Side-chain swaps in a minibinder against a desulfoferrodoxin domain protein

An arginine stands out at this site, a long, charged side chain on strands that otherwise offer mostly threonines, valines and two phenylalanines. It belongs to the target, a bacterial desulfoferrodoxin ferrous iron-binding domain-containing protein, paired here with an 83-residue minibinder. All structures and outcomes below are computed predictions, plausible but untested by experiment.

Target sequence: MPDRRTFLKSSLAAAAAALMGTGSAEAADSSLMGSVIYTAEHPGKWTQKEGSHAPVITVEGGKVKVQTNHPMTEKHFIVRHTLVLADGVVLGSRTFTAKDPEAVSTYELPKGYSGVLLATSFCNLHDFWLTETKI

Starting binder: GEERRRLHELDARRLQELFERFRRVRPDATPRDAEAFARFLMRLVLGVPEEDIEVRAVRRGGAIYVRIRYRQDDVEYEILLEQ

Backbone model:
């Protein structure tokens, strides 16, 4: 039987816990996604900006690369990446300046980690974007 | 330095915007809901570890005041949610 908290989704805290701790697709609350935080699947008012704003997660040998395929200019740039694990543990973050040539960050996974990876990408003009993958 | 202070000002403005979107999606939000959302944003969007976050929200009149502290940098955000 599904978790009652997942079914009821009666508060933002419950939706946040579902995003961070229980998985991705069936736990994603459309009232948050595409209105508060954006994803490639729920771009909301930012349709057609998914390719340049949703971060791309690449995993190789216990290392994770987060990349946003976006120009870095003084008026329009990626300000920050975060990488968050299952249970909401913040693995790390990288704050950029417009002088950084690209929005790319790398992280070391805890030994033996498997589960959810959540990456966010904050654009100074086009809001916060989230990408989820499982390893 | 000056760049760090400007980044904090940018983050503060963006947090306020996200809280205003939150208010529109959850017009019935309580102070407890606002605290949970603040912890969520600090971790997921700003990358601040949970143990470094202090949050208090109180209702005063028709508004919720949310105070968020990031202990490592001695940074504080104050957010106002009007009902």
């Amino acid at each position: 039987m599904p978790d009652r908290r997942t079914f009821l989704k009666s508060s933002l805290a419950a939706a946040a816990a579902a995003l961070m701790g229980t998985g991705s697709a069936e736990a994603a609350d459309s009232s948050l996604m595409g209105s508060v935080i954006y994803t490639a699947e729920h771009p909301g008012k930012w349709t057609q900006k998914e390719g340049s704003h949703a971060p791309v997660i690449t995993v190789e040998g216990g290392k994770v690369k987060v990349q946003t395929n976006h120009p870095m200019t003084e008026k329009h740039f990626i300000v920050r990446h975060t990488l968050v694990l299952a249970d909401g543990v913040v693995l790390g973050s990288r704050t950029f300046t417009a002088k950084d040539p690209e929005a790319v960050s790398t992280y070391e996974l805890p030994k033996g980690y498997s589960g959810v990876l959540l990456a966010t990408s904050f654009c100074n003009l086009h809001d916060f974007w989230l990408t989820e993958t499982k390893i | 330095g000056e760049e760090r202070r400007r980044l904090h000002e940018l983050d503060a403005r963006r947090l306020q915007e996200l809280f205003e979107r939150f208010r529109r999606v959850r017009p019935d939000a309580t102070p407890r809901d606002a605290e949970a959302f603040a912890r969520f944003l600090m971790r997921l969007v700003l990358g601040v570890p949970e143990e470094d976050i202090e949050v208090r929200a109180v209702r005063r009149g028709g508004a919720i005041y949310v105070r968020i502290r990031y202990r490592q940098d001695d940074v504080e955000y104050e957010i106002l949610l009007e009902q």

The binder uses two helices. On the first, Asp11 forms a salt bridge with that arginine, target Arg80, while Leu10, Arg14 and Leu18 cover target Phe122 and Phe128. On the second, Leu44 lies against target Val84 and Thr120. Residues are the binder's unless I assign them to the target. Each variant is built on and compared with the template, meaning the best design so far.

The predicted change in binding for Gly47Ser is a large decrease. This loop glycine only grazes target Thr82, Val90 and Ser93. Serine hydrogen bonds to target Thr82 and Ser93, but the binder shifts, and both Arg14 and Leu18 come off target Phe128. The new bonds apparently cannot pay for the lost packing.

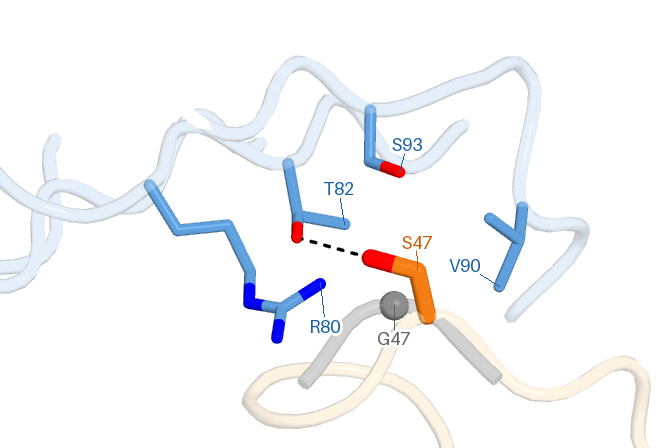
Gly47Ser, with the old residue in gray, the new one in orange, and target Arg80, Thr82, Val90 and Ser93 in blue. The close-ups each come from a single predicted structure, whose polar contacts are dashed; the text goes by what most predictions agree on, which may be fewer bonds.

I'd call Gly47Gln a loser for predicted binding. Glutamine reaches target Arg80 and hydrogen bonds to target Ser93, yet the binder moves again and Leu10, Arg14 and Leu18 each lose packing. With both replacements disturbing the first helix, I infer that this loop needs glycine's small size or backbone freedom.

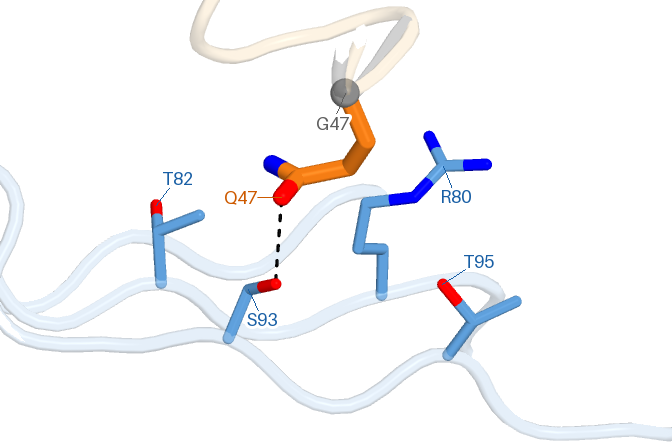
Gly47Gln near target Arg80, Thr82 and Ser93, with the old binder overlaid on the new pose.

Modelled binding after Ala36Arg is about the same. Alanine, on the second helix, has no steady partner, whereas arginine leans on target Met20. Elsewhere Leu10 leaves target Phe122 and Glu17 moves away from the like charge of target Asp127, so gains and losses may cancel. The template stays.

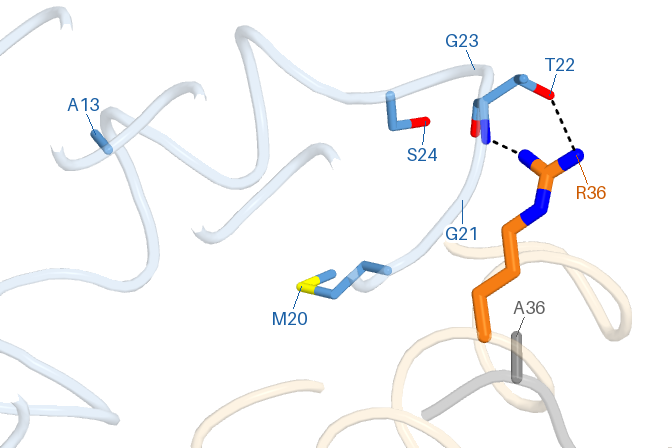
Ala36Arg beside target Met20, Thr22 and Ser24.

The computed effect of Phe22Ile/Arg43Tyr on binding is strongly detrimental. Ile22, on the first helix, sits against target Val36, which phenylalanine only brushed, and Tyr43, on the second, keeps arginine's contact with target Val90. However, the binder repositions, pulling Leu10 off target Val79 and Phe122 and breaking Arg14's hydrogen bond to the target backbone. Either swap could be responsible.

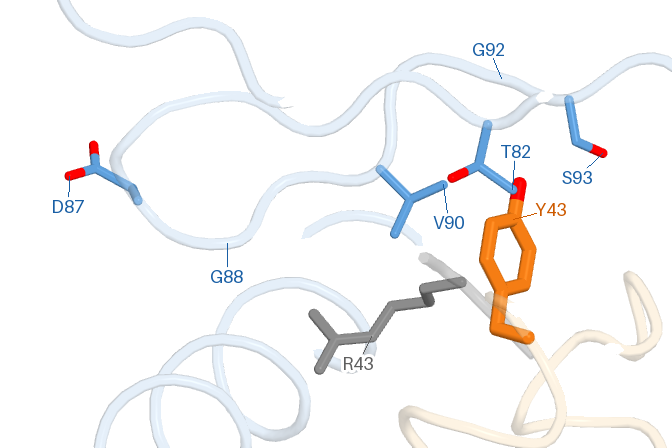
Arg43Tyr with target Thr82, Asp87 and Val90.

For Val45Arg, the binding prediction is rough parity with the template. At the end of the second helix, valine's contact with target Phe128 gives way to packing against target Phe122 and a backbone hydrogen bond to target Arg80. The binder settles differently, gaining contacts through Arg21 and Arg26 while losing Leu10's packing and Asp11's salt bridge. It looks like an even trade, and valine stays.

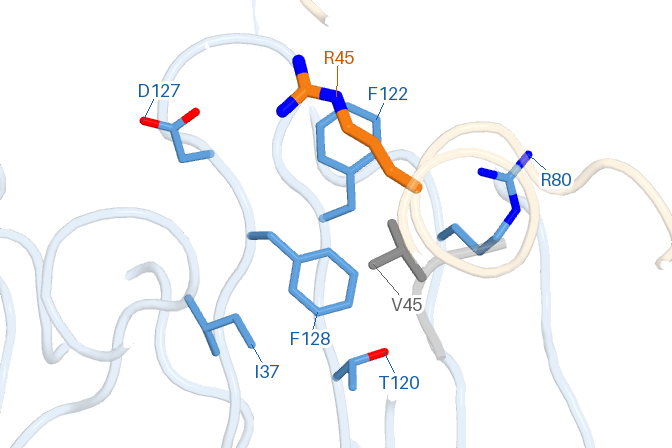
Val45Arg among target Arg80, Phe122 and Phe128.

Val48Ser gives essentially no change in predicted binding. Both side chains merely skim target Val90 from a loop, so there is probably little to gain or lose. The swap is not kept.

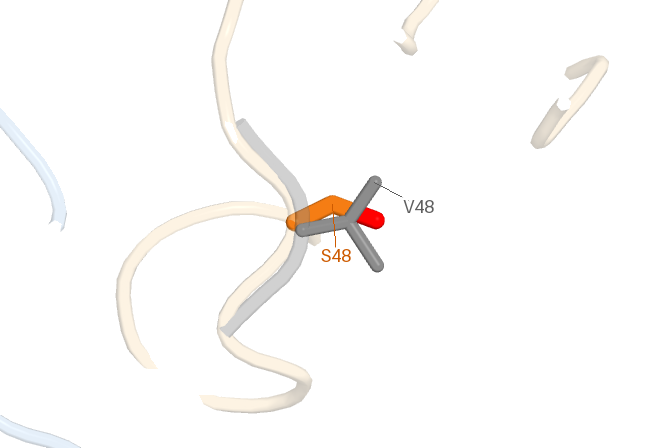
Val48Ser, with no target residue near enough to draw.

I'd call Arg14Lys a big winner for predicted binding, and it becomes the template. Arginine lies across target Phe122 and Phe128 and hydrogen bonds to the backbone of target Asn124. Lysine keeps target Phe122 and forms a salt bridge with target Asp127. Val45 also gains a backbone hydrogen bond to target Arg80, although Leu18 loses target Phe128. The charge is unchanged, so shape is the likely reason: lysine's compact tip may fit between ring and carboxylate better than a broad guanidinium group.

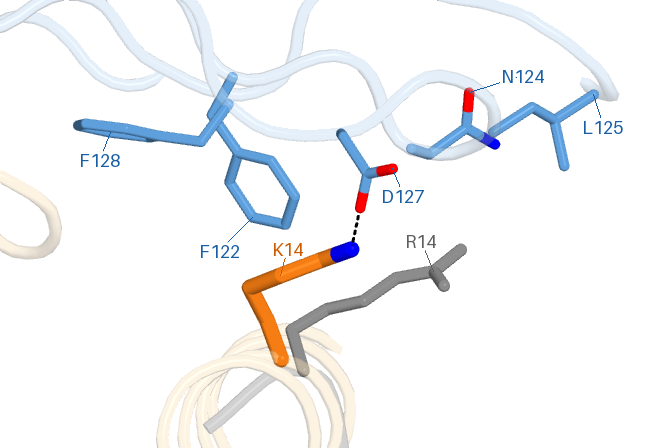
Arg14Lys with target Phe122, Asn124, Asp127 and Phe128.

Binding after Leu18Tyr/Phe40Met is predicted to be stronger, and both swaps join the template. On the first helix, leucine's contact with target Val36 is replaced by tyrosine's with target Asp127 and Phe128. On the second, methionine keeps phenylalanine's contact with target Ile37 and exchanges target Ala16 for Met20. A flexible chain may suit that nonpolar patch, but this variant alone cannot divide the credit.

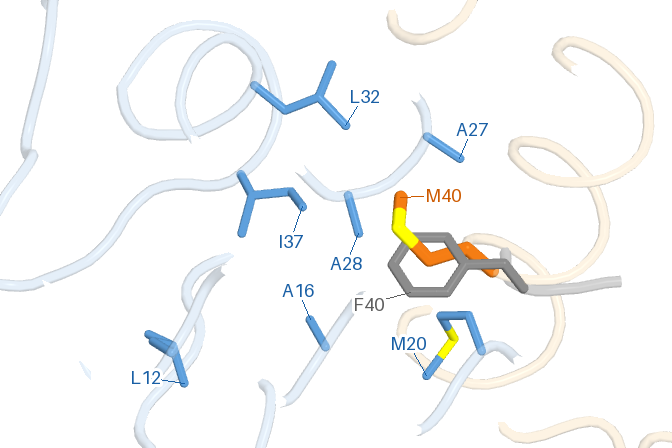
Phe40Met facing target Ala16, Met20 and Ile37.

The effect of Tyr18Leu on modelled binding is neutral. Leucine gives up target Asp127 but touches target Val36 and Phe128, and Met40 picks up target Leu19. Since undoing the tyrosine costs so little, Met40 probably supplies most of the preceding gain. The template keeps Tyr18.

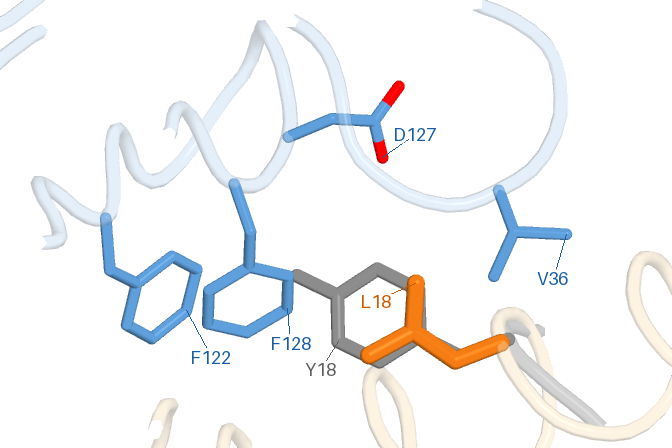
Tyr18Leu beside target Val36, Asp127 and Phe128.

For Arg21Met/Leu41Glu, computed binding shows a loss relative to the template. On the first helix, methionine touches target Val36 but cannot replace arginine's salt bridge to target Asp127. On the second, leucine's contact with target Phe128 disappears and glutamate finds no steady partner. The binder shifts, and Asp11 and Lys14 lose their salt bridges too. Removing a charge pair and putting an acid in a nonpolar spot are both plausible costs, which I can't separate here.

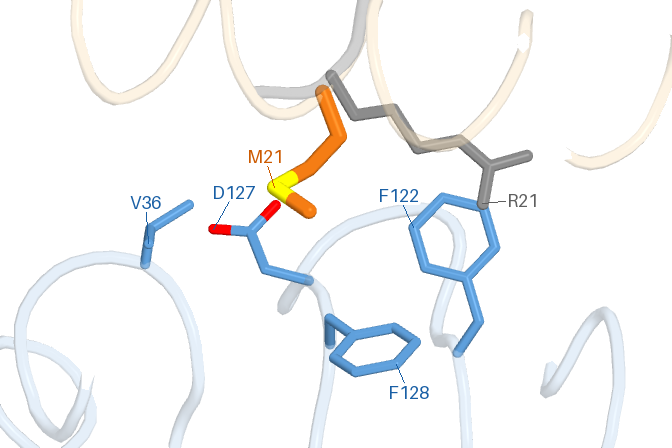
Arg21Met near target Val36 and Asp127, with the old binder overlaid on the new pose.

The expected change in binding for Arg26Lys/Ala36Leu is negligible. In the loop, lysine preserves arginine's hydrogen bond to the backbone of target Glu26 and its salt bridge to target Asp29, but drops the bond to target Ser31. Leu36 meets target Met20 and Ser24, where alanine in this template meets target Thr22. Neither swap is carried forward.

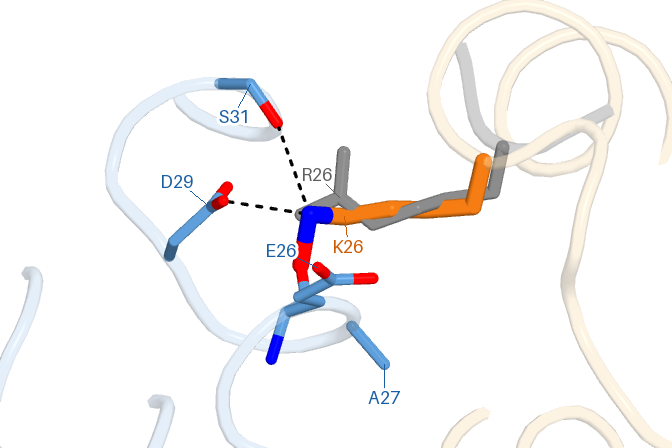
Arg26Lys with target Glu26, Asp29 and Ser31.

I'd call Asp74Gly a winner for modelled binding, and it enters the template. Neither residue at this loop position has a steady contact with the target. Elsewhere Leu10 loses target Phe122, Leu44 loses target Leu118, and Lys14's salt bridge opens. The contacts don't explain the gain, though they do suggest that this bridge is dispensable.

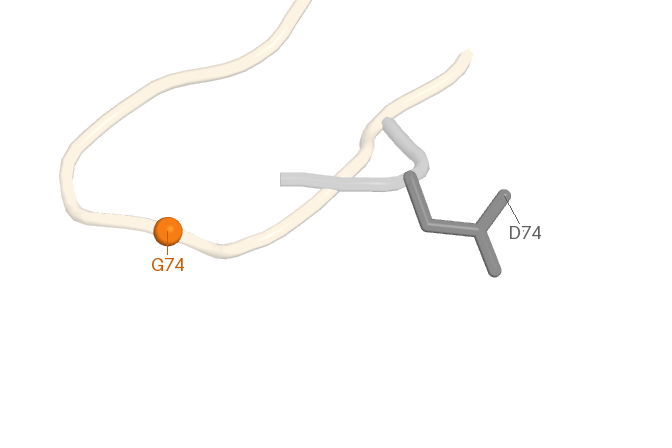
Asp74Gly, with the old binder overlaid on the new pose and no target residue near enough to draw.

Predicted binding after Ala36Met is about the same. Alanine already touches target Met20 in this template, and methionine simply does likewise. As with arginine, extra length seems to buy nothing, so alanine stays.

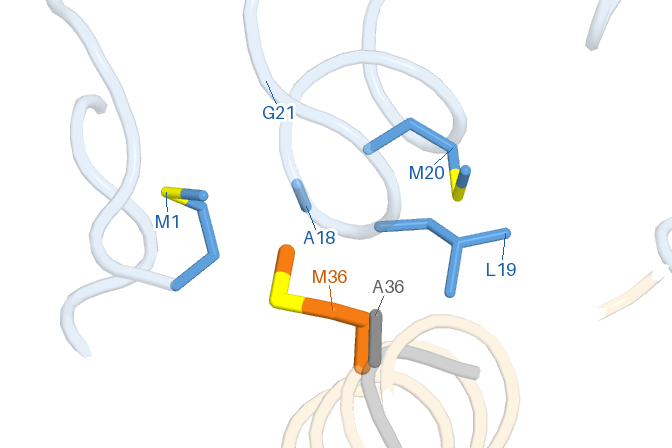
Ala36Met beside target Leu19, Met20 and Gly21.

The effect of Met40Leu on computed binding is neutral. Leucine holds on to target Leu19 and Met20 while letting go of target Ile37. Met40 stays, but the patch seems content with either aliphatic side chain, which argues against a special role for sulfur.

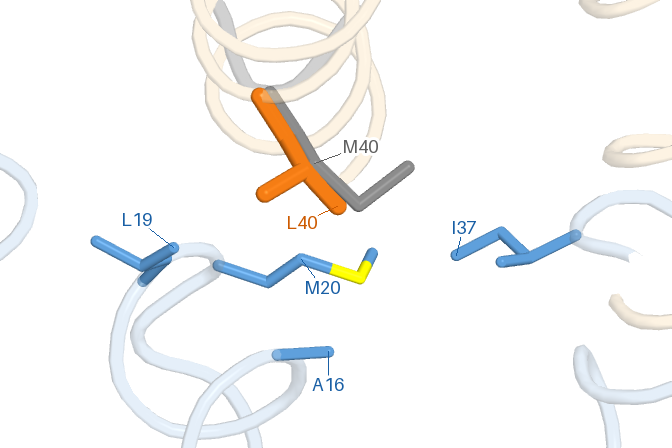
Met40Leu with target Leu19, Met20 and Ile37.

For Arg21Trp, the binding prediction is a loss against the template. Tryptophan spreads over target Ser31, Leu32, Ser35 and Val36 but forfeits the salt bridge to target Asp127. Lys14 regains its own bridge, while Tyr18 stops packing against that aspartate and Phe37 leaves target Val36. Both variants lacking Arg21 fare worse, so I suspect its charge is useful despite the nearby target Lys45.

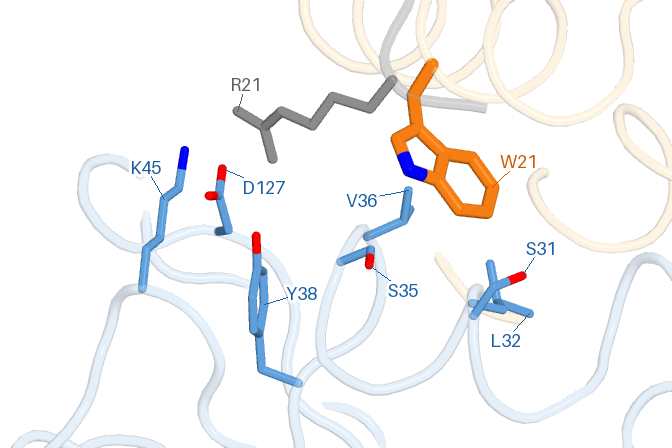
Arg21Trp among target Ser31, Leu32, Ser35, Val36, Lys45 and Asp127.

The modelled change in binding for Phe37Leu/Leu44Tyr is a large decrease. Both sit on the second helix. Phenylalanine spans target Met20 and Val36, and the smaller leucine holds neither. Tyr44 keeps target Leu19 and Val84, and adds target Phe128 and a hydrogen bond to the backbone of target Gly88. However, it loses leucine's packing and backbone bond at target Thr120, and Leu41 comes off target Phe128. A gap at 37, crowding at 44, or both could be to blame.

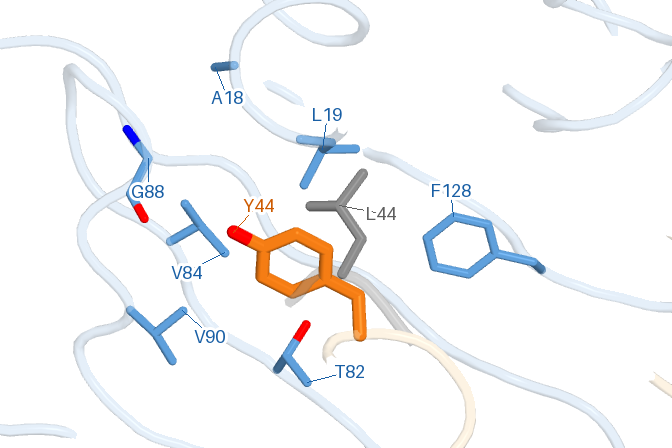
Leu44Tyr with target Leu19, Val84, Gly88 and Phe128.

I'd call Arg43Asp a heavy loser for predicted binding. Arginine lies along target Leu19 and Val90 and hydrogen bonds to that leucine's backbone. Aspartate instead pairs with target Arg80, the binder shifts, and Asp11 loses its bridge to the same residue while Leu10 leaves target Val79. The new acid appears to compete for a partner that is already taken.

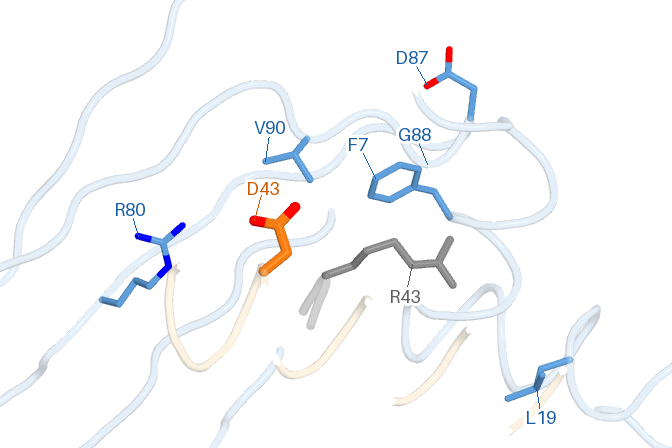
Arg43Asp with target Leu19, Arg80 and Val90.

The best design overall is Arg14Lys/Leu18Tyr/Phe40Met/Asp74Gly, with a confidently modelled interface and far better predicted binding than the start.

Its sequence: GEERRRLHELDARKLQEYFERFRRVRPDATPRDAEAFARMLMRLVLGVPEEDIEVRAVRRGGAIYVRIRYRQDGVEYEILLEQ

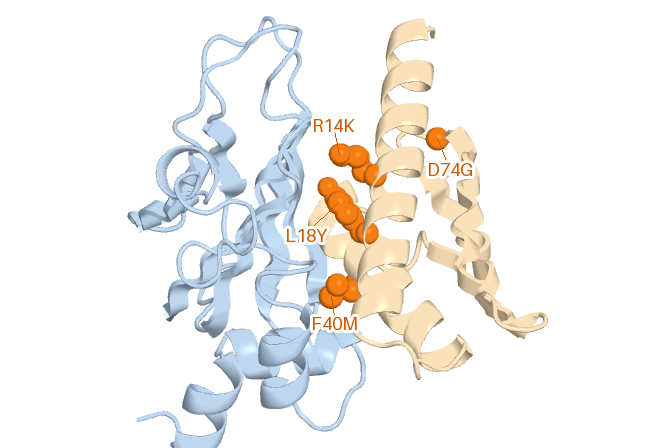
The whole final complex, with the target in pale blue, the binder in pale orange, and side chains that differ from the start as orange spheres.

For this target, the predictions favor nonpolar packing flanked by a few charge pairs. On the first helix, that means Leu10 against target Val79, Asp11 paired with target Arg80, lysine rather than arginine at 14 over target Phe122, and Arg21 paired with target Asp127. Tyrosine or leucine serves at 18.

On the second helix, they favor methionine or leucine at 40 against target Leu19 and Met20, with arginine at 43. I would also keep the hydrophobic Phe37, Leu41 and Leu44, though each is changed only as part of a pair. Glycine is preferred at 47 and, for unclear reasons, at 74, while 26, 36, 45 and 48 tolerate the swaps tried.

The predictions argue against a side chain at 47, a second acid near target Arg80, and trading the charge at 21 for bulk. Each of those makes attractive local contacts while the design as a whole fares worse, so check what a swap costs across the rest of the interface.